Scientist: The target is a DUF4468 domain-containing protein from Myroides: MKKLLLLFAVLLTNVTFAQHFEVTPEGLKSKANQEPYLVLDFEGKTASELYDAAVLFVNETFKNPNHVIKSDIKDKKLRFSQRHSMRVKNGGVKIPVDITFDNELSFKDGKVKYEIVALDMGGMEFTGNVWKCYAIWNEKNGKLRLEEEKNELEAYFNAVAQQFVDAVNTNDDEW

The starting binder is a nanobody, numbered sequentially along its chain: DVQLVESGGGLVQPGGSLRLSCAASESFIRRNTMAWYRQGPGEQRELVAVITLSGVTYYADSVKGRFTISRDNAKNMVYLLMSNLRPEDTAVYYCNRLDGDPWGQGTQVTVSS

The predicted pose of the binder on its target:
């Protein structure tokens, strides 16, 4: 009983030992090593199994999967678009802002590289860091100005990553 | 296709409470990170709360401290307990996996001022 519970806990910990994103003035970065991507661990799964799970996830999540898929290289890479809306403080009030981005997944045996790319907020694409268009940091002194929005973006993108991890792992008991 | 059914909405006075429920077919809820969204008149649907399979939660700042998301995986259900309701919480409320399809009909919450 205790040995079985310990083994089960270790397996869950290994799956959830994935990196976390942080929002920085330079974009989304892994908190652990400042790379622009996370490495998600899935011990015992092949690249092909992880790719198939990602394709299934997209097909089950989006009404028109072919519309959101931007790149699909069997067993190697999947890139798909996603949309989110949040409110951002502007002039003492919160306004709605549309966020669009691509999820870029690269597959190897036992792991998935996950990067958020093509990030656009409010239809304002900038070379470099899109956070500047909403002044999340003060441009003159570099101090954080919109802490609530930074925290909300961090929580959101980490929930998106966890949703994929959960989708891959929920298939284990069905067949 | 998955069917999502939201319930528990209604008319309530400011400061009141409501508990929304979400049921789904096909074990959908017990397998996914789940979220509540809301859409006010003439507005886009906005994320309100998220709960992962492991029970980690996220709340939009407008509802933090007033709303509580929870799940019952054995019953394939997710809930939103709404307290200290305000007129700006008036909306149709929907449940779904985070940023996914399909969508249910939603449940109307109206907070009269």
């Amino acid at each position: 009983m205790k040995k079985l519970l310990l083994l089960f806990a270790v397996l869950l910990t290994n799956v959830t030992f994935a990196q976390h994103f942080e929002v920085t003035p330079e974009g989304l970065k892994s908190k652990a090593n400042q790379e622009p991507y996370l490495v998600l661990d899935f011990e015992g799964k092949t690249a092909s199994e992880l790719y198939d799970a990602a394709v299934l996830f997209v097909n089950e999540t989006f009404k028109n999967p072919n519309h959101v898929i931007k790149s699909d290289i069997k067993d190697k890479k999947l890139r798909f678009s996603q949309r989110h809306s949040m409110r951002v403080k502007n002039g003492g009030v919160k306004i709605p802002v549309d966020i669009t981005f691509d999820n870029e997944l690269s597959f190897k045996d036992g792991k998935v590289k996950y990067e958020i790319v093509a990030l656009d907020m409010g239809g304002m694409e900038f070379t470099g860091n899109v956070w500047k268009c909403y002044a999340i940091w003060n441009e003159k002194n570099g101090k954080l100005r919109l802490e609530e929005e930074k925290n909300e973006l961090e929580a959101y993108f980490n929930a998106v990553a966890q949703q994929f991890v959960d989708a891959v792992n929920t298939n284990d008991d069905e067949w | 296709d998955v069917q999502l059914v939201e319930s528990g909405g209604g008319l309530v006075q400011p400061g009141g409470s409501l508990r929304l429920s979400c049921a789904a077919s096909e074990s959908f809820i017990r397998r996914n990170t789940m979220a509540w969204y809301r859409q006010g008149p003439g507005e886009q649907r906005e994320l309100v709360a998220v709960i992962t399979l492991s029970g980690v939660t996220y709340y939009a700042d407008s509802v933090k401290g007033r709303f509580t998301i929870s799940r019952d995986n054995a019953k394939n259900m997710v809930y939103l307990l709404m307290s200290n309701l305000r007129p700006e919480d008036t909306a149709v409320y929907y449940c779904n996996r985070l940023d996914g399809d399909p969508w249910g009909q939603g449940t109307q919450v109206t907070v009269s001022s």

Colleague: All the structures and binding effects we discuss are computed predictions, and none is a measurement.

Scientist: Would you expect L53K/D99Q to loosen this binder's hold on the target?

Colleague: No, it is predicted to tighten it, and this variant becomes the running best. In CDR2, Leu53 rests against target Asp166, whereas Lys53 hydrogen-bonds to Asp166 through its backbone and also bonds to target Thr170. In CDR3, Gln99 gives up the aspartate's contact with target Tyr156, lying against Thr61 and Phe62 and bonding to Gln163 instead. The whole binder shifts too, with its Thr52 and Ser54 gaining bonds to Asp166, so neither change can take sole credit.

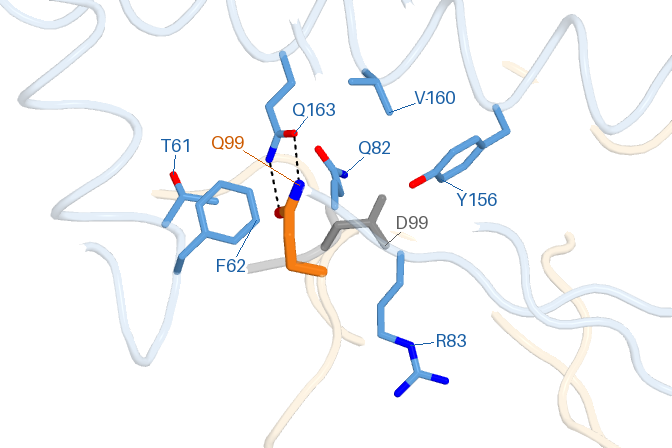
D99Q near target Thr61, Phe62, Tyr156 and Gln163, with the old side chain gray, the new one orange and target residues blue. Dashes in these pictures mark polar contacts in a single prediction; only those that persist from model to model count as bonds in the text.

Scientist: For binding to the target, is the V56A/Y58F variant an upgrade or a downgrade?

Colleague: A predicted upgrade, and both changes carry forward. Binder Ala56 still touches target Gln162. Binder Phe58 loses the tyrosine's hydrogen bond to the backbone of target Asn158 but stays against the helical residues Ala155, Asn158, Ala159 and Gln162. That suggests the ring matters more here than the hydroxyl.

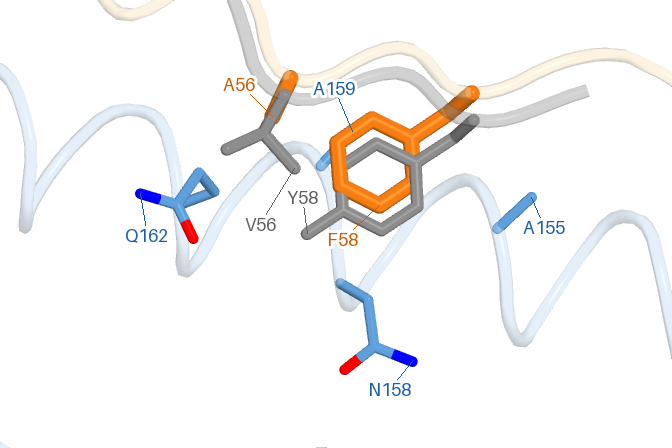
V56A/Y58F beside target Ala155, Asn158, Ala159 and Gln162.

Scientist: Suppose S54Q/R97F/D101H were introduced into the binder. What would happen to its binding?

Colleague: It is predicted to weaken greatly, so the running best stands. There, binder Ser54 hydrogen-bonds to target Asp166, binder Arg97 bonds to the backbone of target Glu60 and Thr61, and binder Asp101 touches target Lys63. The variant cannot be placed reliably on the target. Larger side chains may disrupt these polar contacts, but no single culprit emerges.

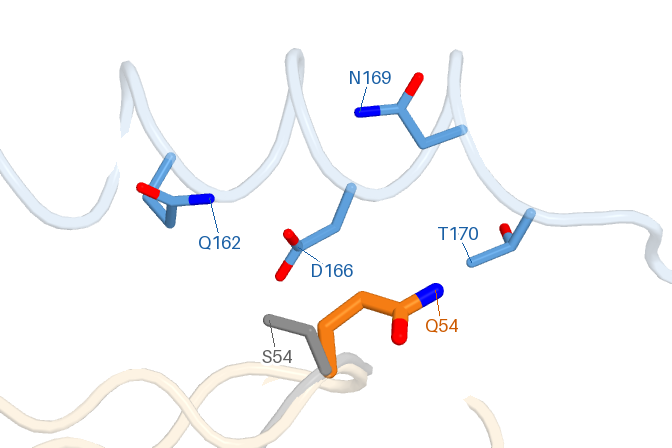
S54Q with target Gln162, Asp166, Asn169 and Thr170.

Scientist: Does R30P/L98V leave the binder's affinity intact?

Colleague: No, predicted affinity drops sharply, with no dependable binding position, and neither change is kept. Proline removes the charge behind binder Arg30's salt bridge to target Glu174. Binder Leu98 sits against target Tyr156, Ala159, Val160 and Gln163, a largely hydrophobic patch that the shorter valine may struggle to reach. Either loss could matter.

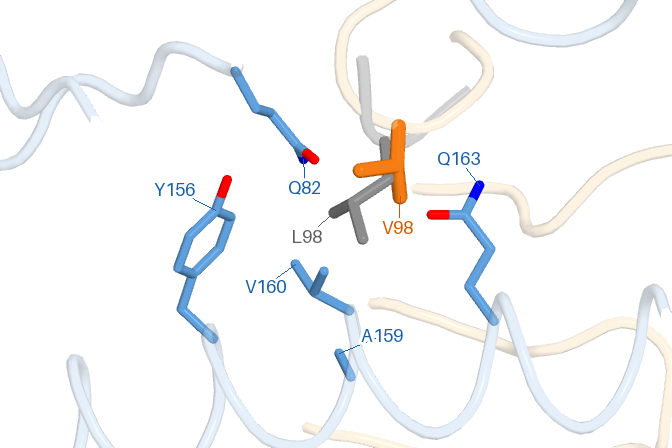
L98V laid onto the earlier design's pose, near target Tyr156, Ala159, Val160 and Gln163.

Scientist: Would you expect T52R/F58L/Q99N to loosen the hold?

Colleague: Yes, the modelled hold loosens greatly, and the running best stays. These changes replace the small threonine that bonds to target Asp166, remove the ring lying near target Ala155, and shorten the amide that reaches target Gln163. The variant's placement is too uncertain to show new contacts or assign blame.

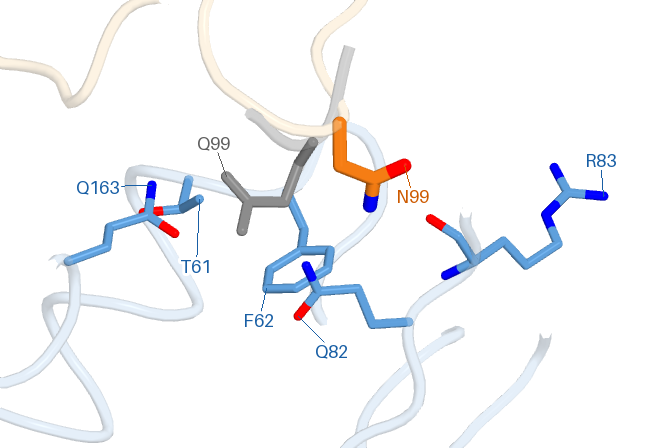
Q99N laid onto the earlier design's pose, near target Thr61, Phe62, Gln82 and Gln163.

Scientist: Is the K53L/L98F/D101E variant an upgrade or a downgrade for binding?

Colleague: An upgrade in the predictions, making it the running best. Binder Phe98 keeps the leucine's contacts with target Tyr156, Ala159, Val160 and Gln163, and adds a backbone hydrogen bond to Gln163. Binder Leu53 retains its backbone bond to target Asp166 and leans on both Asp166 and Thr170, while binder Glu101 loses the contact with target Lys63. Meanwhile, binder Gln99 leaves target Thr61 and Phe62 to bond with Gln82 and Tyr156. The larger ring may fill the hydrophobic patch better, though its effect is not isolated.

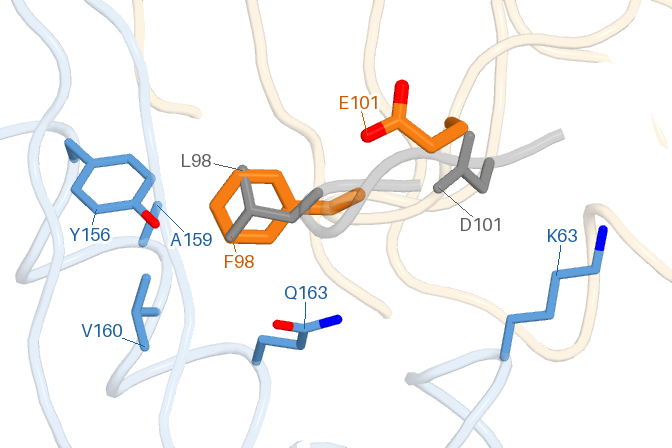
L98F/D101E with target Lys63, Tyr156, Ala159, Val160 and Gln163.

Scientist: Suppose Q99N were introduced alone. What would happen to binding?

Colleague: It is expected to weaken, so the running best keeps Gln99. That glutamine hydrogen-bonds to target Gln82, Tyr156 and Gln163, while asparagine retains only the bond to Tyr156. The amide is the same, but a side chain one carbon shorter apparently cannot span those partners in this setting.

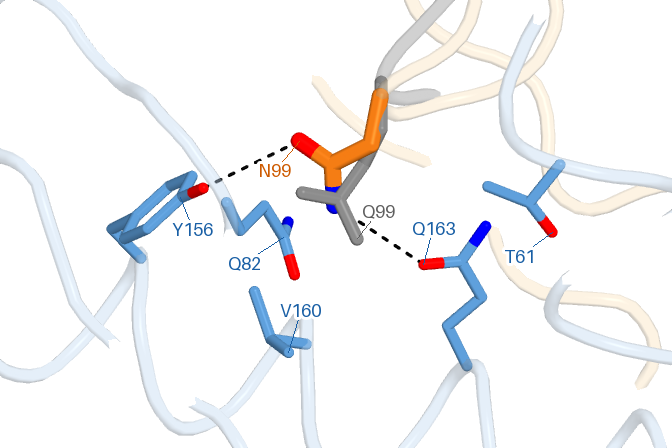
Q99N among target Gln82, Tyr156 and Gln163.

Scientist: Does F58Y/F98L/Q99D leave affinity intact?

Colleague: No, computed affinity falls steeply, and the variant is set aside. Binder Tyr58 touches target Ala155 and Ala159 but no longer Asn158 or Gln162. Binder Leu98 stays on its patch without the backbone bond to target Gln163, and binder Asp99 bonds to target Gln82 and Tyr156 but also misses Gln163. Poorer contact along the target helix plausibly explains the combined loss.

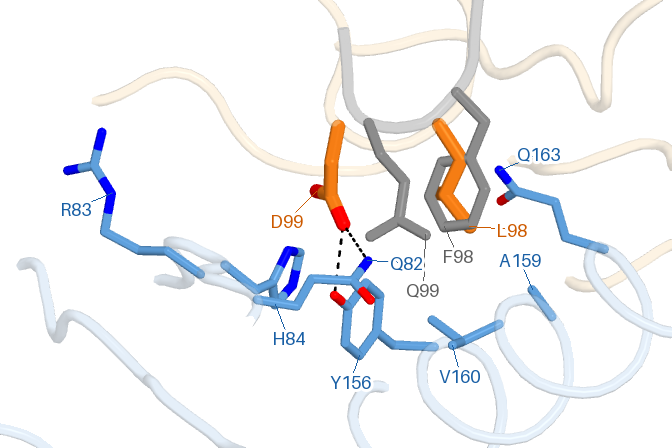
F98L/Q99D near target Gln82, Tyr156, Ala159, Val160 and Gln163.

Scientist: Would you expect F58G/Y59R to loosen the binder's hold?

Colleague: Yes, the predicted hold is far looser, with no trustworthy bound arrangement, so neither change stays. Binder Tyr59 only grazes target Ala155, whereas binder Phe58 covers target Ala155, Asn158, Ala159 and Gln162. Glycine leaves no side chain to do that job, which makes it the likelier cause, although the arginine may contribute.

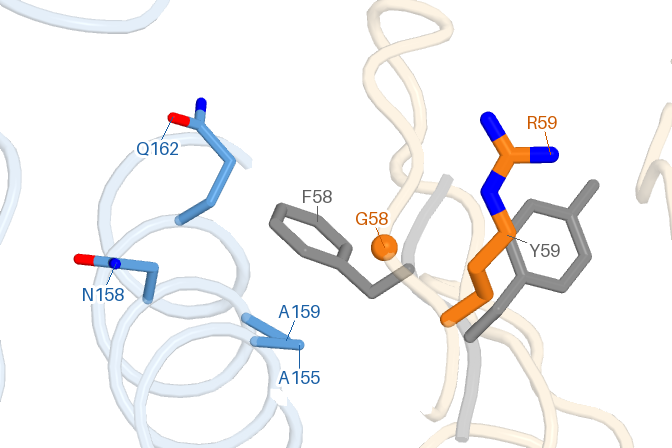
F58G/Y59R with target Ala155, Asn158, Ala159 and Gln162.

Scientist: For binding, is F58Y/F98L/Q99N an upgrade or a downgrade?

Colleague: A large predicted downgrade, leaving the running best unchanged. Binder Tyr58 moves along the helix to target Glu152, Ala155 and Tyr156, hydrogen-bonding to Glu152. Binder Leu98 lacks the phenylalanine's contacts with target Tyr156 and Ala159, and binder Asn99 merely brushes the glutamine's bonding partners. Binder Thr52 also loses its bond to target Asp166. The new contacts seem too little compensation.

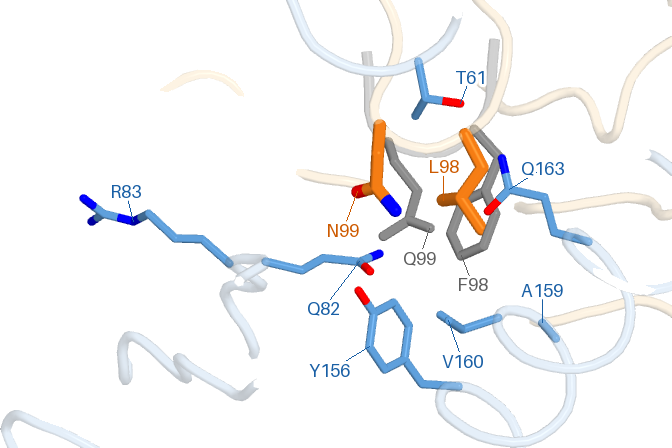
F98L/Q99N beside target Gln82, Tyr156, Ala159, Val160 and Gln163.

Scientist: Suppose the binder carried R97P. What would happen to its binding?

Colleague: It is predicted to improve, and Pro97 joins the running best. Binder Arg97 hydrogen-bonds to the backbone of target Thr61, while proline makes no lasting target contact, so the contacts do not explain the gain. Proline restricts the backbone and might steady CDR3 beside the binder's Phe98, but that is conjecture.

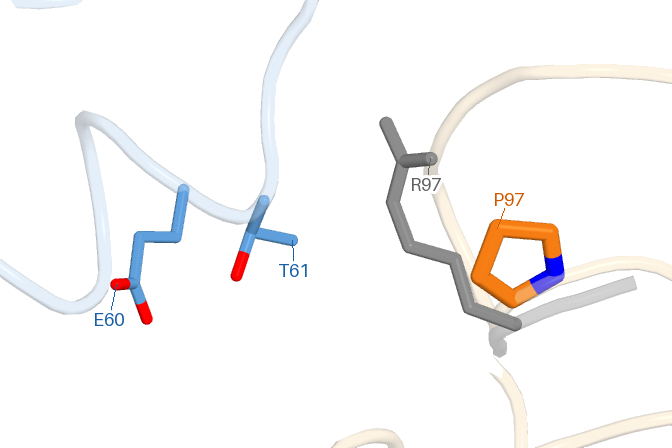
R97P near target Glu60 and Thr61.

Scientist: Does G55R/A56V/Q99N leave the binder's affinity intact?

Colleague: Predicted affinity actually increases, and all three changes carry forward. Binder Arg55, like the glycine, has no stable target contact, and binder Val56 still meets target Gln162. Binder Asn99 bonds to target Gln82 and Gln163 but loses Tyr156. Elsewhere, binder Leu47 gains contact with target Tyr156, binder Ser54 bonds to target Gln162, and binder Phe58 slides from target Asn158 and Ala159 toward Glu152. Since Q99N alone is unfavorable in the earlier setting, the gain may come from its companions or from the altered fit.

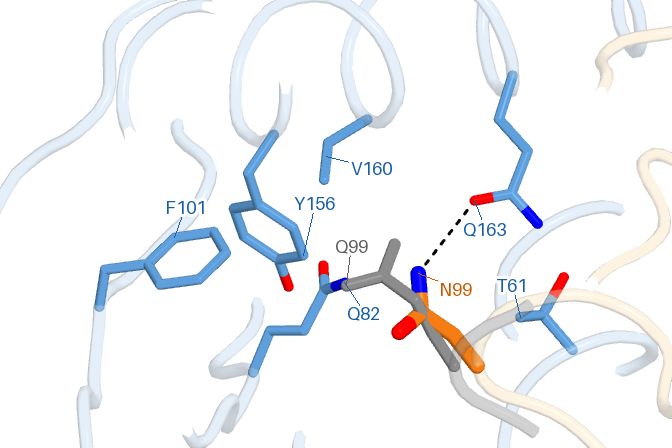
Q99N with target Thr61, Gln82, Tyr156 and Gln163.

Scientist: Would you expect F58T to loosen the hold on the target?

Colleague: Yes, the computed hold loosens greatly, so the binder keeps Phe58. Its ring spans target Glu152, Ala155 and Tyr156, while threonine reaches only Ala155. Binder Leu47 also loses target Tyr156, and binder Asp61 loses its salt bridge to target Lys94. As a lone change, this is good evidence that the site favors a broad hydrophobic side chain.

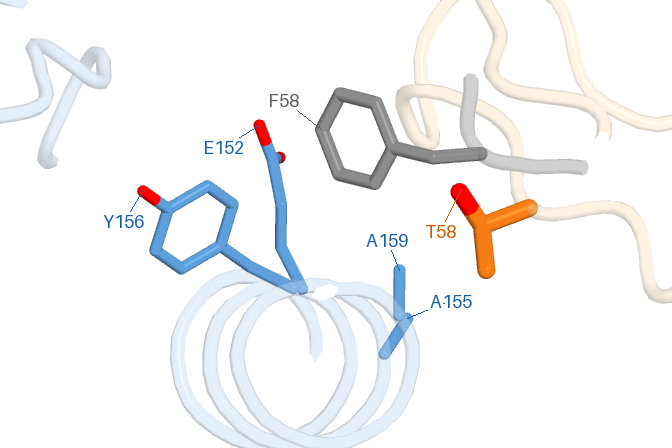
F58T beside target Glu152, Ala155, Tyr156 and Ala159.

Scientist: Is the V56K/F58Y/F98L variant an upgrade or a downgrade for binding?

Colleague: A large downgrade in the predictions, and it is not kept. Binder Lys56 still touches target Gln162, and binder Tyr58 moves back to bond with the backbone of target Asn158. Binder Leu98, however, loses target Tyr156, Val160 and the backbone bond to Gln163. Salt bridges from binder Glu46 and Asp61 to target Arg87 and Lys94 also vanish. Each variant combining F58Y with F98L fares far worse, which suggests that at least one of those phenylalanines matters.

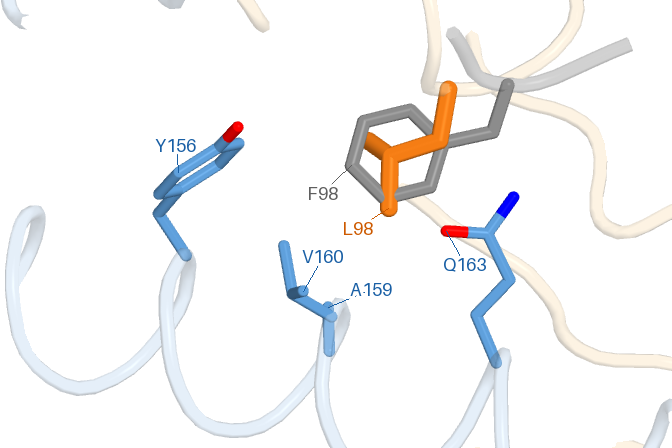
F98L against target Tyr156, Ala159, Val160 and Gln163.

Scientist: Suppose V56A were introduced by itself. What would happen to binding?

Colleague: It is expected to weaken, so the binder retains Val56. Valine rests against target Gln162, which alanine hardly reaches, and its extra methyl groups probably supply useful contact. The earlier gain from V56A/Y58F may therefore owe more to Y58F, although the surrounding sequence differs.

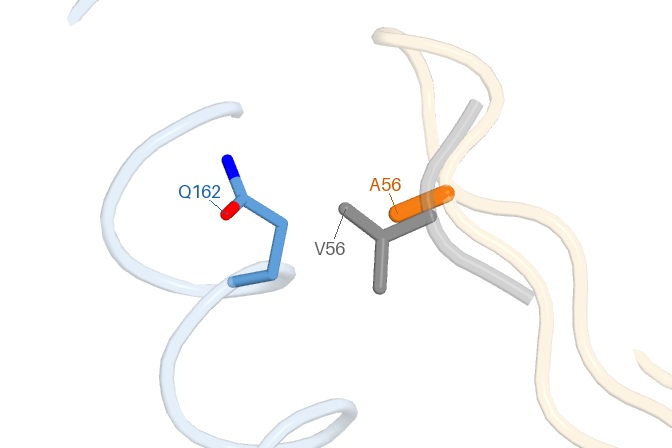
V56A next to target Gln162.

Scientist: Does V56Y/N99L leave affinity intact?

Colleague: No, predicted affinity drops heavily, and the running best stands. Binder Tyr56 extends its contact beyond target Gln162 to Asn158 and Ala159. Binder Leu99 lies against target Phe62 and Gln82, but its side chain cannot make the asparagine's hydrogen bonds to Gln82 and Gln163. Losing those bonds is a plausible cause, though the bulky tyrosine may share the blame.

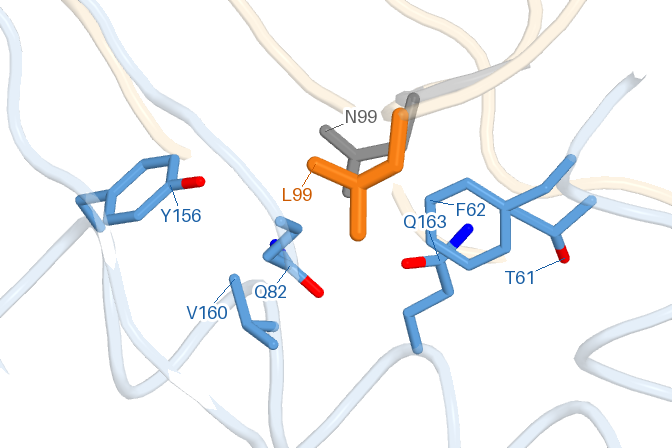
N99L among target Phe62, Gln82, Tyr156 and Gln163.

Scientist: Which design is best overall?

Colleague: The one differing from the start by G55R/Y58F/R97P/L98F/D99N/D101E. It is predicted to bind far better than the starting nanobody, and its interface is modelled with confidence.

Its sequence is: DVQLVESGGGLVQPGGSLRLSCAASESFIRRNTMAWYRQGPGEQRELVAVITLSRVTFYADSVKGRFTISRDNAKNMVYLLMSNLRPEDTAVYYCNPFNGEPWGQGTQVTVSS

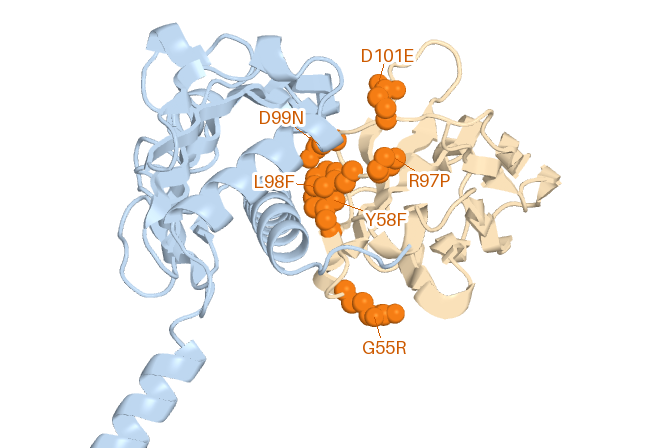
The whole final complex, with the target pale blue, the binder pale orange and side chains that differ from the start as orange spheres.

Scientist: What does this target want from a binder?

Colleague: The predictions favor hydrophobic rings against its helix, with hydrogen bonds alongside. Binder Phe58 covers target Glu152, Ala155 and Tyr156, while binder Phe98 covers target Tyr156, Ala159, Val160 and Gln163. The case for Phe58 is firmer, because position 98 never changes alone. Binder position 99 appears to suit a neutral amide reaching target Gln82 and Gln163. Glutamine wins the direct comparison, though the best design carries asparagine. Proline is favored over arginine at binder position 97, and valine over alanine at 56.

Around that core, the binder's small polar Thr52 and Ser54 and the backbone of its Leu53 bond to target Asp166. Acidic framework residues meet the target's basic strand residues, with binder Glu43 and Glu46 pairing with target Arg87, and binder Asp61 with target Lys94.

The predictions argue against a small side chain at binder position 58. More tentatively, since these changes come in groups, they also disfavor tyrosine at 58, shrinking Phe98, aspartate or leucine at 99, and bulkier residues at 52 and 54.